# Reshaping an antibody Fv against single-stranded DNA-binding protein

The target is a bacterial single-stranded DNA-binding protein.

Target sequence: MFQQTLIVGRIGRDPEMRYTPGGIPVTNFSVAVDRRWTDANGQTQEKVTWFRIICWRKLAEVTAQYVKKGQRILVAGDIEATAWLDRDGTPRASLELTAERVRFLSDRERETEGEGGPPAEVVAEGDKEAVAGGELPF

Starting Fv, numbered sequentially along each chain: VH: EVQLQQSGAELVKPGASVKLSCKASGYTATYTEMHWVKQRPGRGLEWIGRIVTSIGITKYNLKFKSKATLTVDKPSSTAYMQLSSLTSEDSAVYYCARTDVDDDKLKYYWGQGTTLTVSS VL: QAVVTQESALTTSPGETVTLTCRSSTGADLTGHAVNWVQEKPRHLFTGLIGGTSNRNPGVPARFSGSLIGNKAALTITGAQTEDEAIYFCALQGADFTVFGGGTKLTVL

Computed backbone of the complex, before any changes:
Amino acid sequence: MFQQTLIVGRIGRDPEMRYTPGGIPVTNFSVAVDRRWTDANGQTQEKVTWFRIICWRKLAEVTAQYVKKGQRILVAGDIEATAWLDRDGTPRASLELTAERVRFLSDRERETEGEGGPPAEVVAEGDKEAVAGGELPF
Amino acid sequence: EVQLQQSGAELVKPGASVKLSCKASGYTATYTEMHWVKQRPGRGLEWIGRIVTSIGITKYNLKFKSKATLTVDKPSSTAYMQLSSLTSEDSAVYYCARTDVDDDKLKYYWGQGTTLTVSS
Amino acid sequence: QAVVTQESALTTSPGETVTLTCRSSTGADLTGHAVNWVQEKPRHLFTGLIGGTSNRNPGVPARFSGSLIGNKAALTITGAQTEDEAIYFCALQGADFTVFGGGTKLTVL
Repeated sequence: MFQQTLIVGRIGRDPEMRYTPGGIPVTNFSVAVDRRWTDANGQTQEKVTWFRIICWRKLAEVTAQYVKKGQRILVAGDIEATAWLDRDGTPRASLELTAERVRFLSDRERETEGEGGPPAEVVAEGDKEAVAGGELPF
Repeated sequence: EVQLQQSGAELVKPGASVKLSCKASGYTATYTEMHWVKQRPGRGLEWIGRIVTSIGITKYNLKFKSKATLTVDKPSSTAYMQLSSLTSEDSAVYYCARTDVDDDKLKYYWGQGTTLTVSS
Repeated sequence: QAVVTQESALTTSPGETVTLTCRSSTGADLTGHAVNWVQEKPRHLFTGLIGGTSNRNPGVPARFSGSLIGNKAALTITGAQTEDEAIYFCALQGADFTVFGGGTKLTVL
């Protein structure tokens, strides 16, 4: 069995890192992926799909440090759809992408920023919890 | 089964720098942080900072941001803390403390400590 | 910035159950943090006991257990032994910092 999902989009807000009770760092952030087209009437249409990105361990630290609102990012990983009712009883859904690797698409090497920029690409180490207890981490 | 062996006691003069080491032996976990801690009599334990050993990303207690620099040498499994511009306030016992996480289970290991004395 | 407090001292007897606490000073929920426990014996002998709230280090006796509910973490020693006489620190590990409690001196008489 195999799944691979790749998205390219823009970061919706700065990430938040926390620790699980078991001591694993996790970082969450959102990525907007837009699609634009011209419909049969010649009008421009736009759809934005939001993904919640979940980064564990090493990826949690890297994304907590380098992810900033508005940056372009490529994320590869395993996707899951979740649904729930909020406090008001409104149905909500989320596309949750557990990251295996990330690639920062900002042109940071051409900027005059002081500190070194993010790594070009970061790959998750063997995180068995992030793989839902699997033996092979991404 | 992880053991942390810290470098020996140091006697240094004010204004100097010192580099303390912490060598790990034993199993390497999927995710590892090395933390550094200061202990002075009557002052409890103060967290200095930590480094994610696989990627070198650091976080510091703001109190120590200009005092301490954390590095790691992965081939030798050795973490380092450099303390600069030493004063008598830096005289303390310094510990490395490691958090190893495998399978959502954190294991917490401490070194034996290094005594630093800053004296004229 | 979170600060935690511990009892300064507790006294127990061999065979008794004793609970040491590590409480948020502001009453804030400790969720999103990891709580670790370390034992200090004389001559600066530090031994990690509990990591990530409840996980015992290898070789740590089963009489030590940890828990976290809301604003309070606890270390429980079920059937205390005389060798458990020590100072116990909690460490609250968060994204940008770790903070230690003041330590609890446990006396076993």

All structures and outcomes here are computed predictions, untested by experiment.

## The contacts at target Tyr19 and Glu61

The heavy-chain Arg50→Trp / light-chain Ala34→Arg variant is predicted to bind far less tightly than the starting design, our initial reference. In the reference, heavy-chain Arg50 forms a salt bridge with target Glu61, and light-chain Ala34 rests against target Tyr19. The variant cannot be placed reliably on the target. Losing the charge pair or crowding the tyrosine could each be responsible.

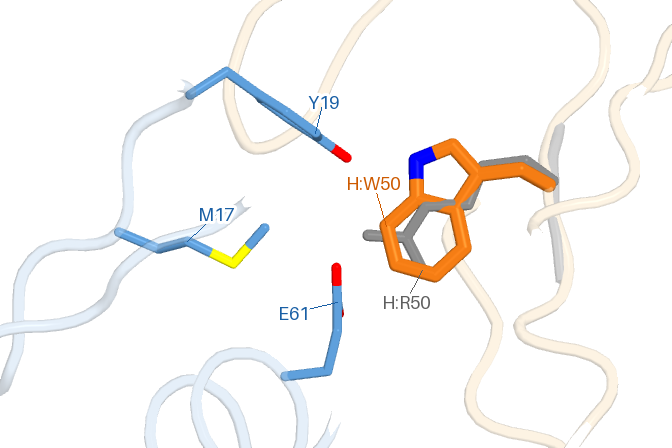
Heavy-chain Arg50→Trp laid onto the earlier pose, with the old side chain gray, the new one orange, and target Met17, Tyr19 and Glu61 blue. These views use one predicted model apiece and draw its polar contacts as dashes; some don't hold up in repeat predictions, and the text doesn't count them.

With light-chain Gln93→Trp, the predicted hold on the target loosens greatly. This CDR-L3 glutamine lies against target Tyr19 and hydrogen-bonds to it. Tryptophan yields no dependable binding arrangement, perhaps because its rigid ring system does not fit.

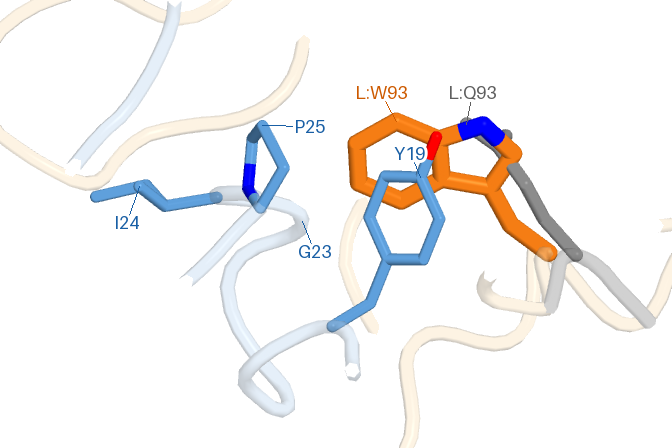
Light-chain Gln93→Trp laid onto the earlier pose, beside target Tyr19, Gly23, Ile24 and Pro25.

Next comes heavy-chain Val52→Thr, and the result is a tighter predicted binder than the reference. Threonine keeps valine's branched shape and its packing against target Glu61, while adding a hydrogen bond to that residue. A hydroxyl probably suits the carboxylate better than a methyl group does. Nearby, heavy-chain Ile55 gains contact with target Glu61 and Val62, although heavy-chain Tyr31 loses its packing against Glu61. This variant becomes the reference.

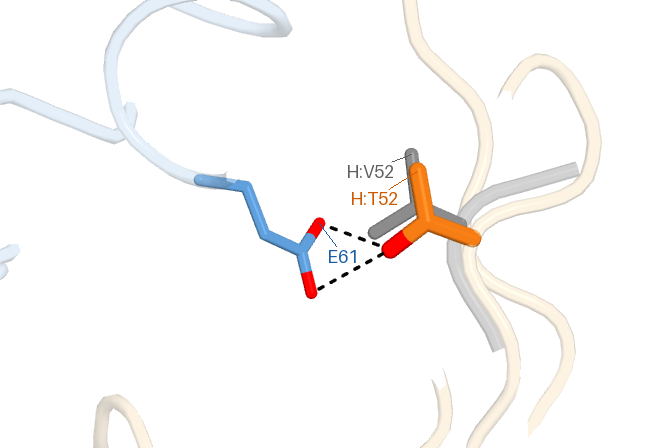
Heavy-chain Val52→Thr beside target Glu61.

For light-chain Gln93→Met, computed binding is sharply diminished. Methionine cannot reproduce the amide's hydrogen bond to target Tyr19, which may matter in these surroundings, and no trustworthy complex emerges.

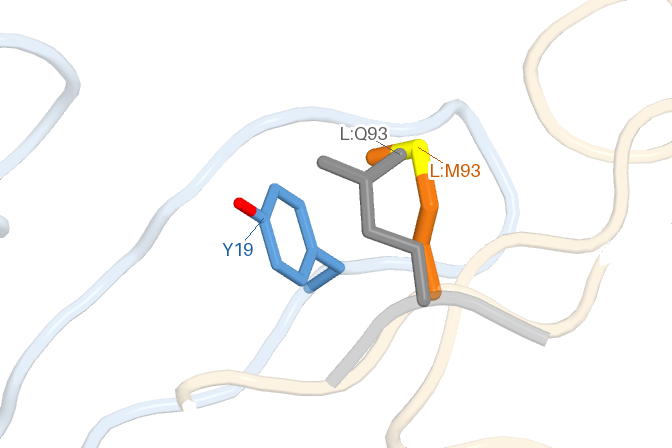
Light-chain Gln93→Met beside target Tyr19.

With heavy-chain Ser54→Asp / light-chain Gln93→Met, the Fv is expected to grip the target worse than the reference. Heavy-chain Asp54 forms a salt bridge with target Lys58, which serine only grazes. Light-chain Met93 meets target Tyr19 without hydrogen-bonding, and the bonds from heavy-chain Thr52 to target Glu61 and heavy-chain Lys59 to target Gln65 also disappear. The new charge pair apparently cannot cover these losses.

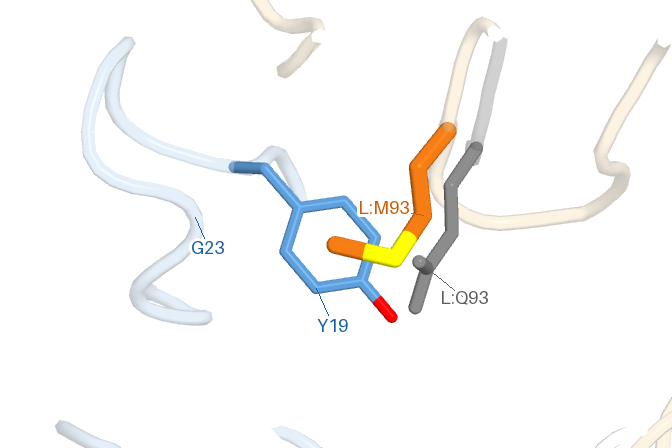
Light-chain Gln93→Met beside target Tyr19 and Gly23.

The light-chain Gln93→Met / Phe97→Tyr variant is predicted to bind less tightly than the reference. Methionine again offers target Tyr19 only packing, while neither ring at position 97 touches the target consistently. Heavy-chain Thr52 and Ile55 lose some packing, and light-chain Asn55 loses its hydrogen bond to the backbone of target Gly22, suggesting a disturbance across both chains.

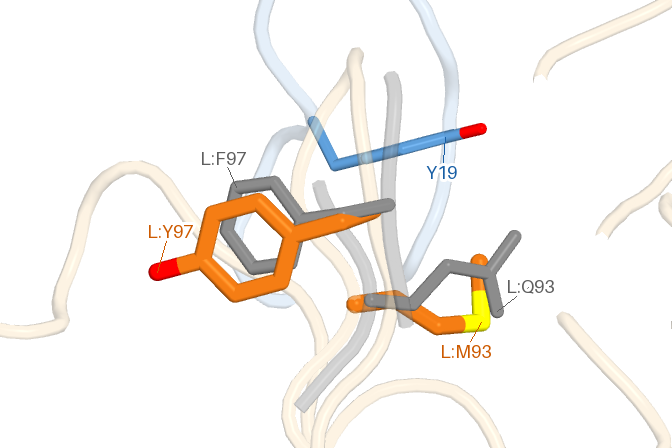
Light-chain Gln93→Met / Phe97→Tyr with target Tyr19.

Heavy-chain Ser54→Asp / light-chain Asp96→Asn gives a binder modelled as about as tight as the reference, and is not kept. Light-chain position 96 has no lasting target contact in either form. The salt bridge to target Lys58 appears again, but may be offset by lost hydrogen bonds to target Glu61 and Gly22 and lost packing against Val62.

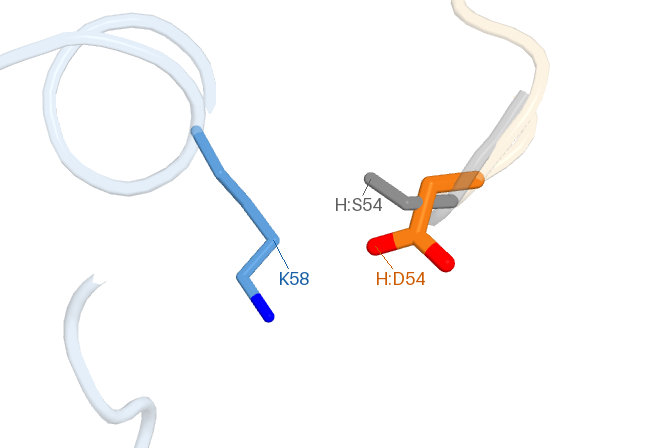
Heavy-chain Ser54→Asp beside target Lys58.

For heavy-chain Glu33→Met / light-chain Gln93→Met, predicted binding is enhanced. Heavy-chain Glu33, in CDR-H1, hydrogen-bonds to target Tyr19 but sits close to the like charge of target Glu61. Its replacement is neutral and only brushes Tyr19, while light-chain Met93 lies against that tyrosine.

Since light-chain Gln93→Met alone fares badly on the same reference, the heavy-chain swap accounts for the reversal. Relief of charge repulsion plausibly outweighs the lost hydrogen bonds, though whether Met93 itself now helps is unresolved. Both swaps enter the reference.

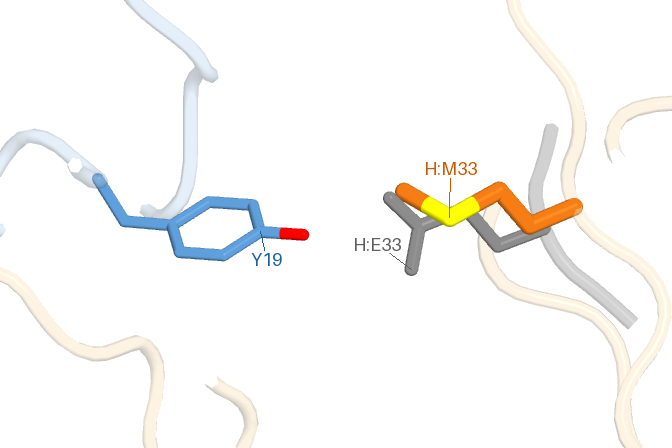
Heavy-chain Glu33→Met beside target Tyr19.

## The target helix and the Pro21–Gly23 turn

With heavy-chain Ile57→Leu / light-chain Ala95→Val, the modelled grip is worse. Heavy-chain Ile57, in CDR-H2, spans Glu61, Val62, Gln65 and Tyr66 on the target helix, whereas leucine reaches only Glu61. Light-chain Val95 keeps alanine's contact with target Met17. Reduced coverage of the helix is a likely cause, despite new heavy-chain contacts with target Pro137 and Phe138, but the swaps are not tested separately.

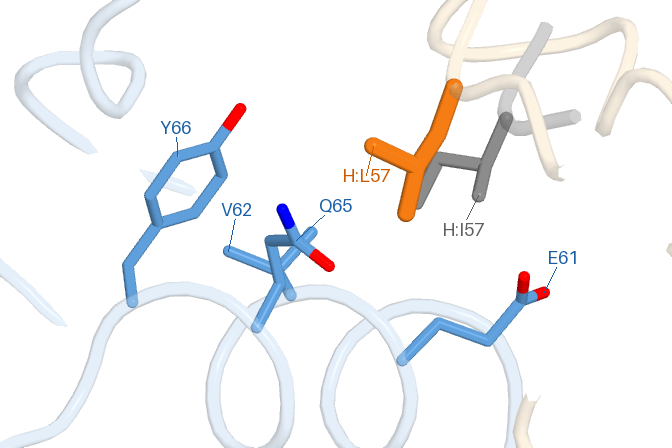
Heavy-chain Ile57→Leu beside target Glu61, Val62, Gln65 and Tyr66.

The heavy-chain Tyr31→Met / Leu106→His variant is expected to bind about as well as the reference, which stays unchanged. Methionine preserves tyrosine's packing against target Pro25, Arg57, Lys58 and Glu61, but not its hydrogen bond to Glu61. In CDR-H3, histidine trades packing against target Gly23 for a hydrogen bond to its backbone. Elsewhere, new contacts with target Phe138 accompany the loss of a salt bridge to Arg57 and a hydrogen bond to Pro21. Gains and losses seem to cancel.

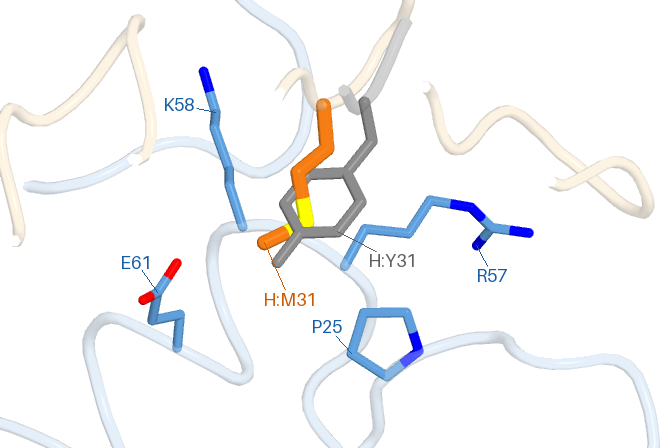
Heavy-chain Tyr31→Met among target Pro25, Arg57, Lys58 and Glu61.

With heavy-chain Tyr31→His / light-chain Asn55→Phe, the computed hold loosens. The shorter histidine loses tyrosine's contact with target Pro25 and its hydrogen bond to Glu61. Phenylalanine cannot replace asparagine's bond to the backbone of target Gly22, and light-chain Thr53 releases target Pro21. Either swap could therefore contribute.

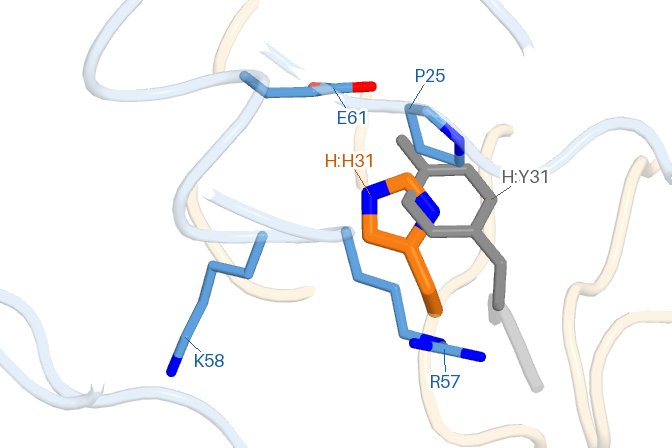
Heavy-chain Tyr31→His among target Pro25, Arg57, Lys58 and Glu61.

The next swap is light-chain Gly52→Asp, which gives a far looser predicted binder. This CDR-L2 glycine skims target Pro21, Gly22 and Gly23, and with aspartate the Fv finds no convincing position. There may be too little room for a side chain so near the turn.

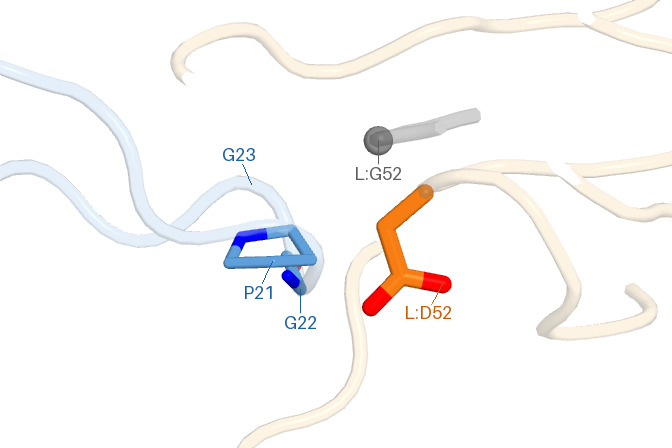
Light-chain Gly52→Asp beside target Pro21, Gly22 and Gly23.

## CDR-H1 and the surrounding loops

For heavy-chain Thr32→Asn / Met33→Val, modelled binding is enhanced. Position 32 makes no persistent target contact before or after. Position 33 remains neutral and exchanges a glancing contact with target Tyr19 for one with Glu61, while heavy-chain Ile55 loses its packing against Glu61. The contacts do not explain the gain. Both swaps pass into the reference.

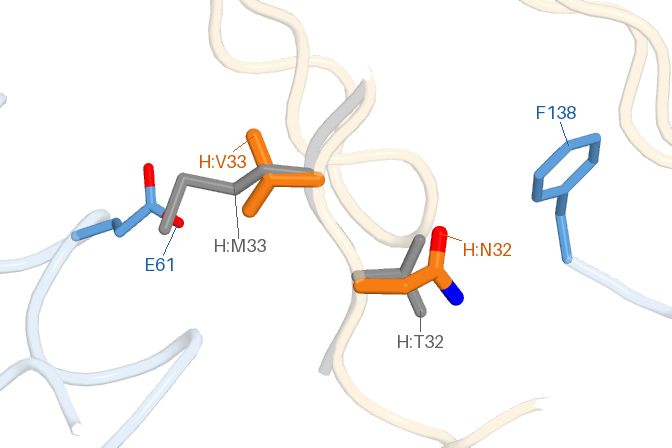
Heavy-chain Thr32→Asn / Met33→Val, with the old binder laid onto the new pose and target Glu61 and Phe138 drawn.

With light-chain Gly52→Tyr / Gly94→Ile, the Fv is predicted to grip far worse. Light-chain Gly52 lightly touches the target's turn, and Gly94 grazes target Tyr19. The variant has no reliable bound structure. Together with the aspartate result, this suggests limited space at position 52, although isoleucine may also interfere.

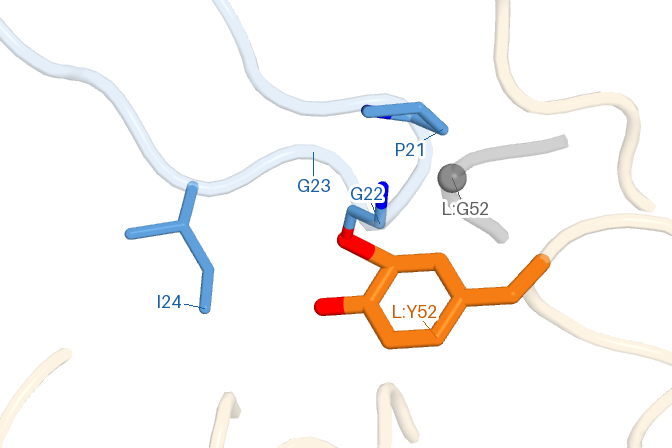
Light-chain Gly52→Tyr beside target Pro21, Gly22, Gly23 and Ile24.

The heavy-chain Tyr31→Trp / Asp104→Glu variant is expected to bind less tightly than the reference. Tryptophan retains tyrosine's packing partners and its hydrogen bond to target Glu61, and glutamate retains the salt bridge to target Arg57. The visible loss lies elsewhere, in the hydrogen bond from light-chain Thr53 to target Pro21. The larger side chains may alter the fit, but their own contacts offer no explanation.

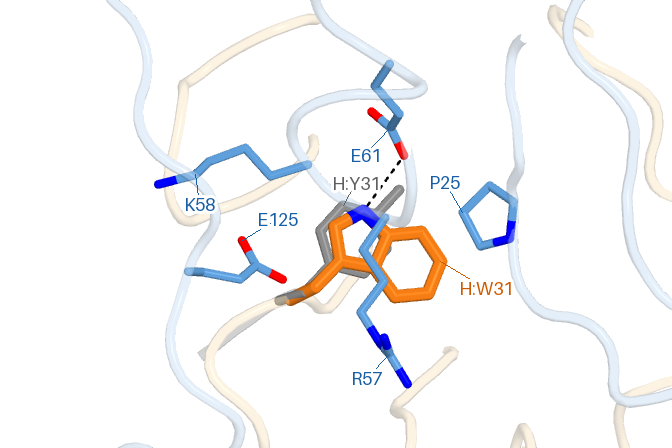
Heavy-chain Tyr31→Trp among target Pro25, Arg57, Lys58, Glu61 and Glu125.

With heavy-chain Ser54→Asp / light-chain Phe97→Tyr, the predicted hold is essentially unchanged, and the reference stands. Aspartate again pairs with target Lys58, but also approaches negatively charged target Glu129, while heavy-chain Ile55 loses contact with target Val62. These effects may balance. Light-chain position 97 still has no steady partner on the target.

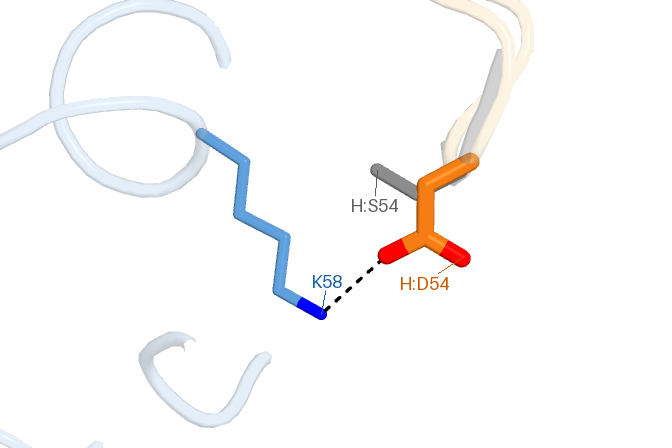
Heavy-chain Ser54→Asp beside target Lys58.

Heavy-chain Gly26→Ala / Thr52→Ile produces a much looser binder in the prediction. Neither residue at position 26 engages the target steadily. Isoleucine touches target Glu61 but cannot hydrogen-bond to it. The Fv shifts, and heavy-chain Ile55 and Ile57 lose packing along the helix. This fits the earlier advantage of threonine over valine, although an indirect effect of alanine cannot be excluded.

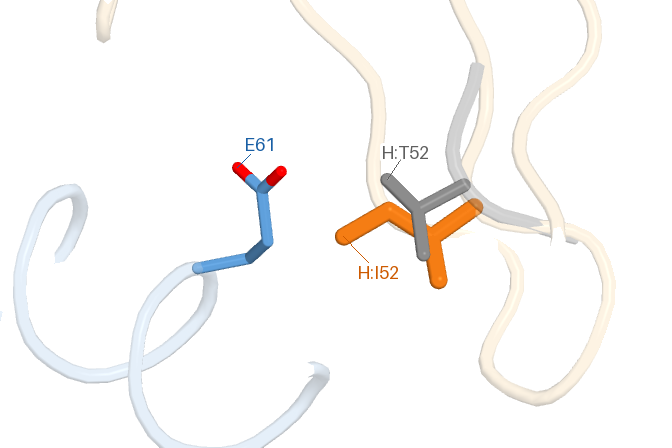
Heavy-chain Thr52→Ile beside target Glu61.

## The interface as a whole

The best design combines heavy-chain Thr32→Asn / Glu33→Val / Val52→Thr with light-chain Gln93→Met. It is predicted to bind far more tightly than the starting design, through a confidently modelled interface.

Final Fv: VH: EVQLQQSGAELVKPGASVKLSCKASGYTATYNVMHWVKQRPGRGLEWIGRITTSIGITKYNLKFKSKATLTVDKPSSTAYMQLSSLTSEDSAVYYCARTDVDDDKLKYYWGQGTTLTVSS VL: QAVVTQESALTTSPGETVTLTCRSSTGADLTGHAVNWVQEKPRHLFTGLIGGTSNRNPGVPARFSGSLIGNKAALTITGAQTEDEAIYFCALMGADFTVFGGGTKLTVL

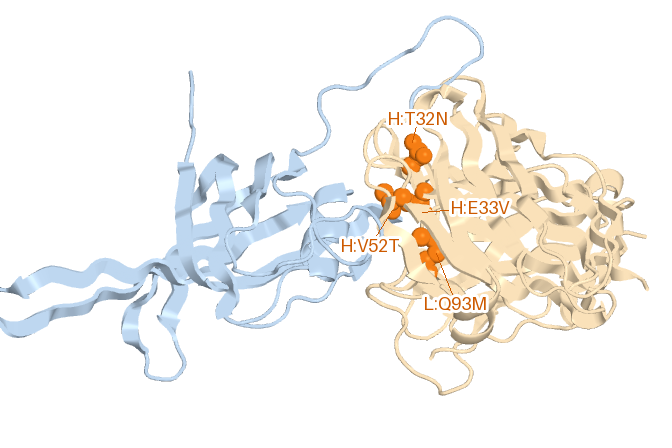
The whole final complex, with the target pale blue, the binder pale orange and side chains that differ from the start as orange spheres.

Around the target helix, the predictions favor a small hydrogen-bonding threonine at heavy-chain 52 facing target Glu61, and a neutral residue at heavy-chain 33. They also favor keeping heavy-chain Ile55 and Ile57 as branched nonpolar contacts, and Tyr31 for broad packing with a hydrogen bond. Heavy-chain Asp104 and Lys59 supply polar partners for target Arg57 and Gln65.

Around target Tyr19 and the adjoining turn, they favor small residues at light-chain 34, 52 and 94, with polar light-chain Thr53 and Asn55 bonding to the target backbone. Flexible methionine suits light-chain 93, but here only once heavy-chain Glu33 is replaced.

The changes to avoid are those that add bulk near the turn or Tyr19, place negative charge beside target Glu61, or remove the hydroxyl at heavy-chain 52. An added salt bridge to target Lys58 brings no predicted gain in any combination tried.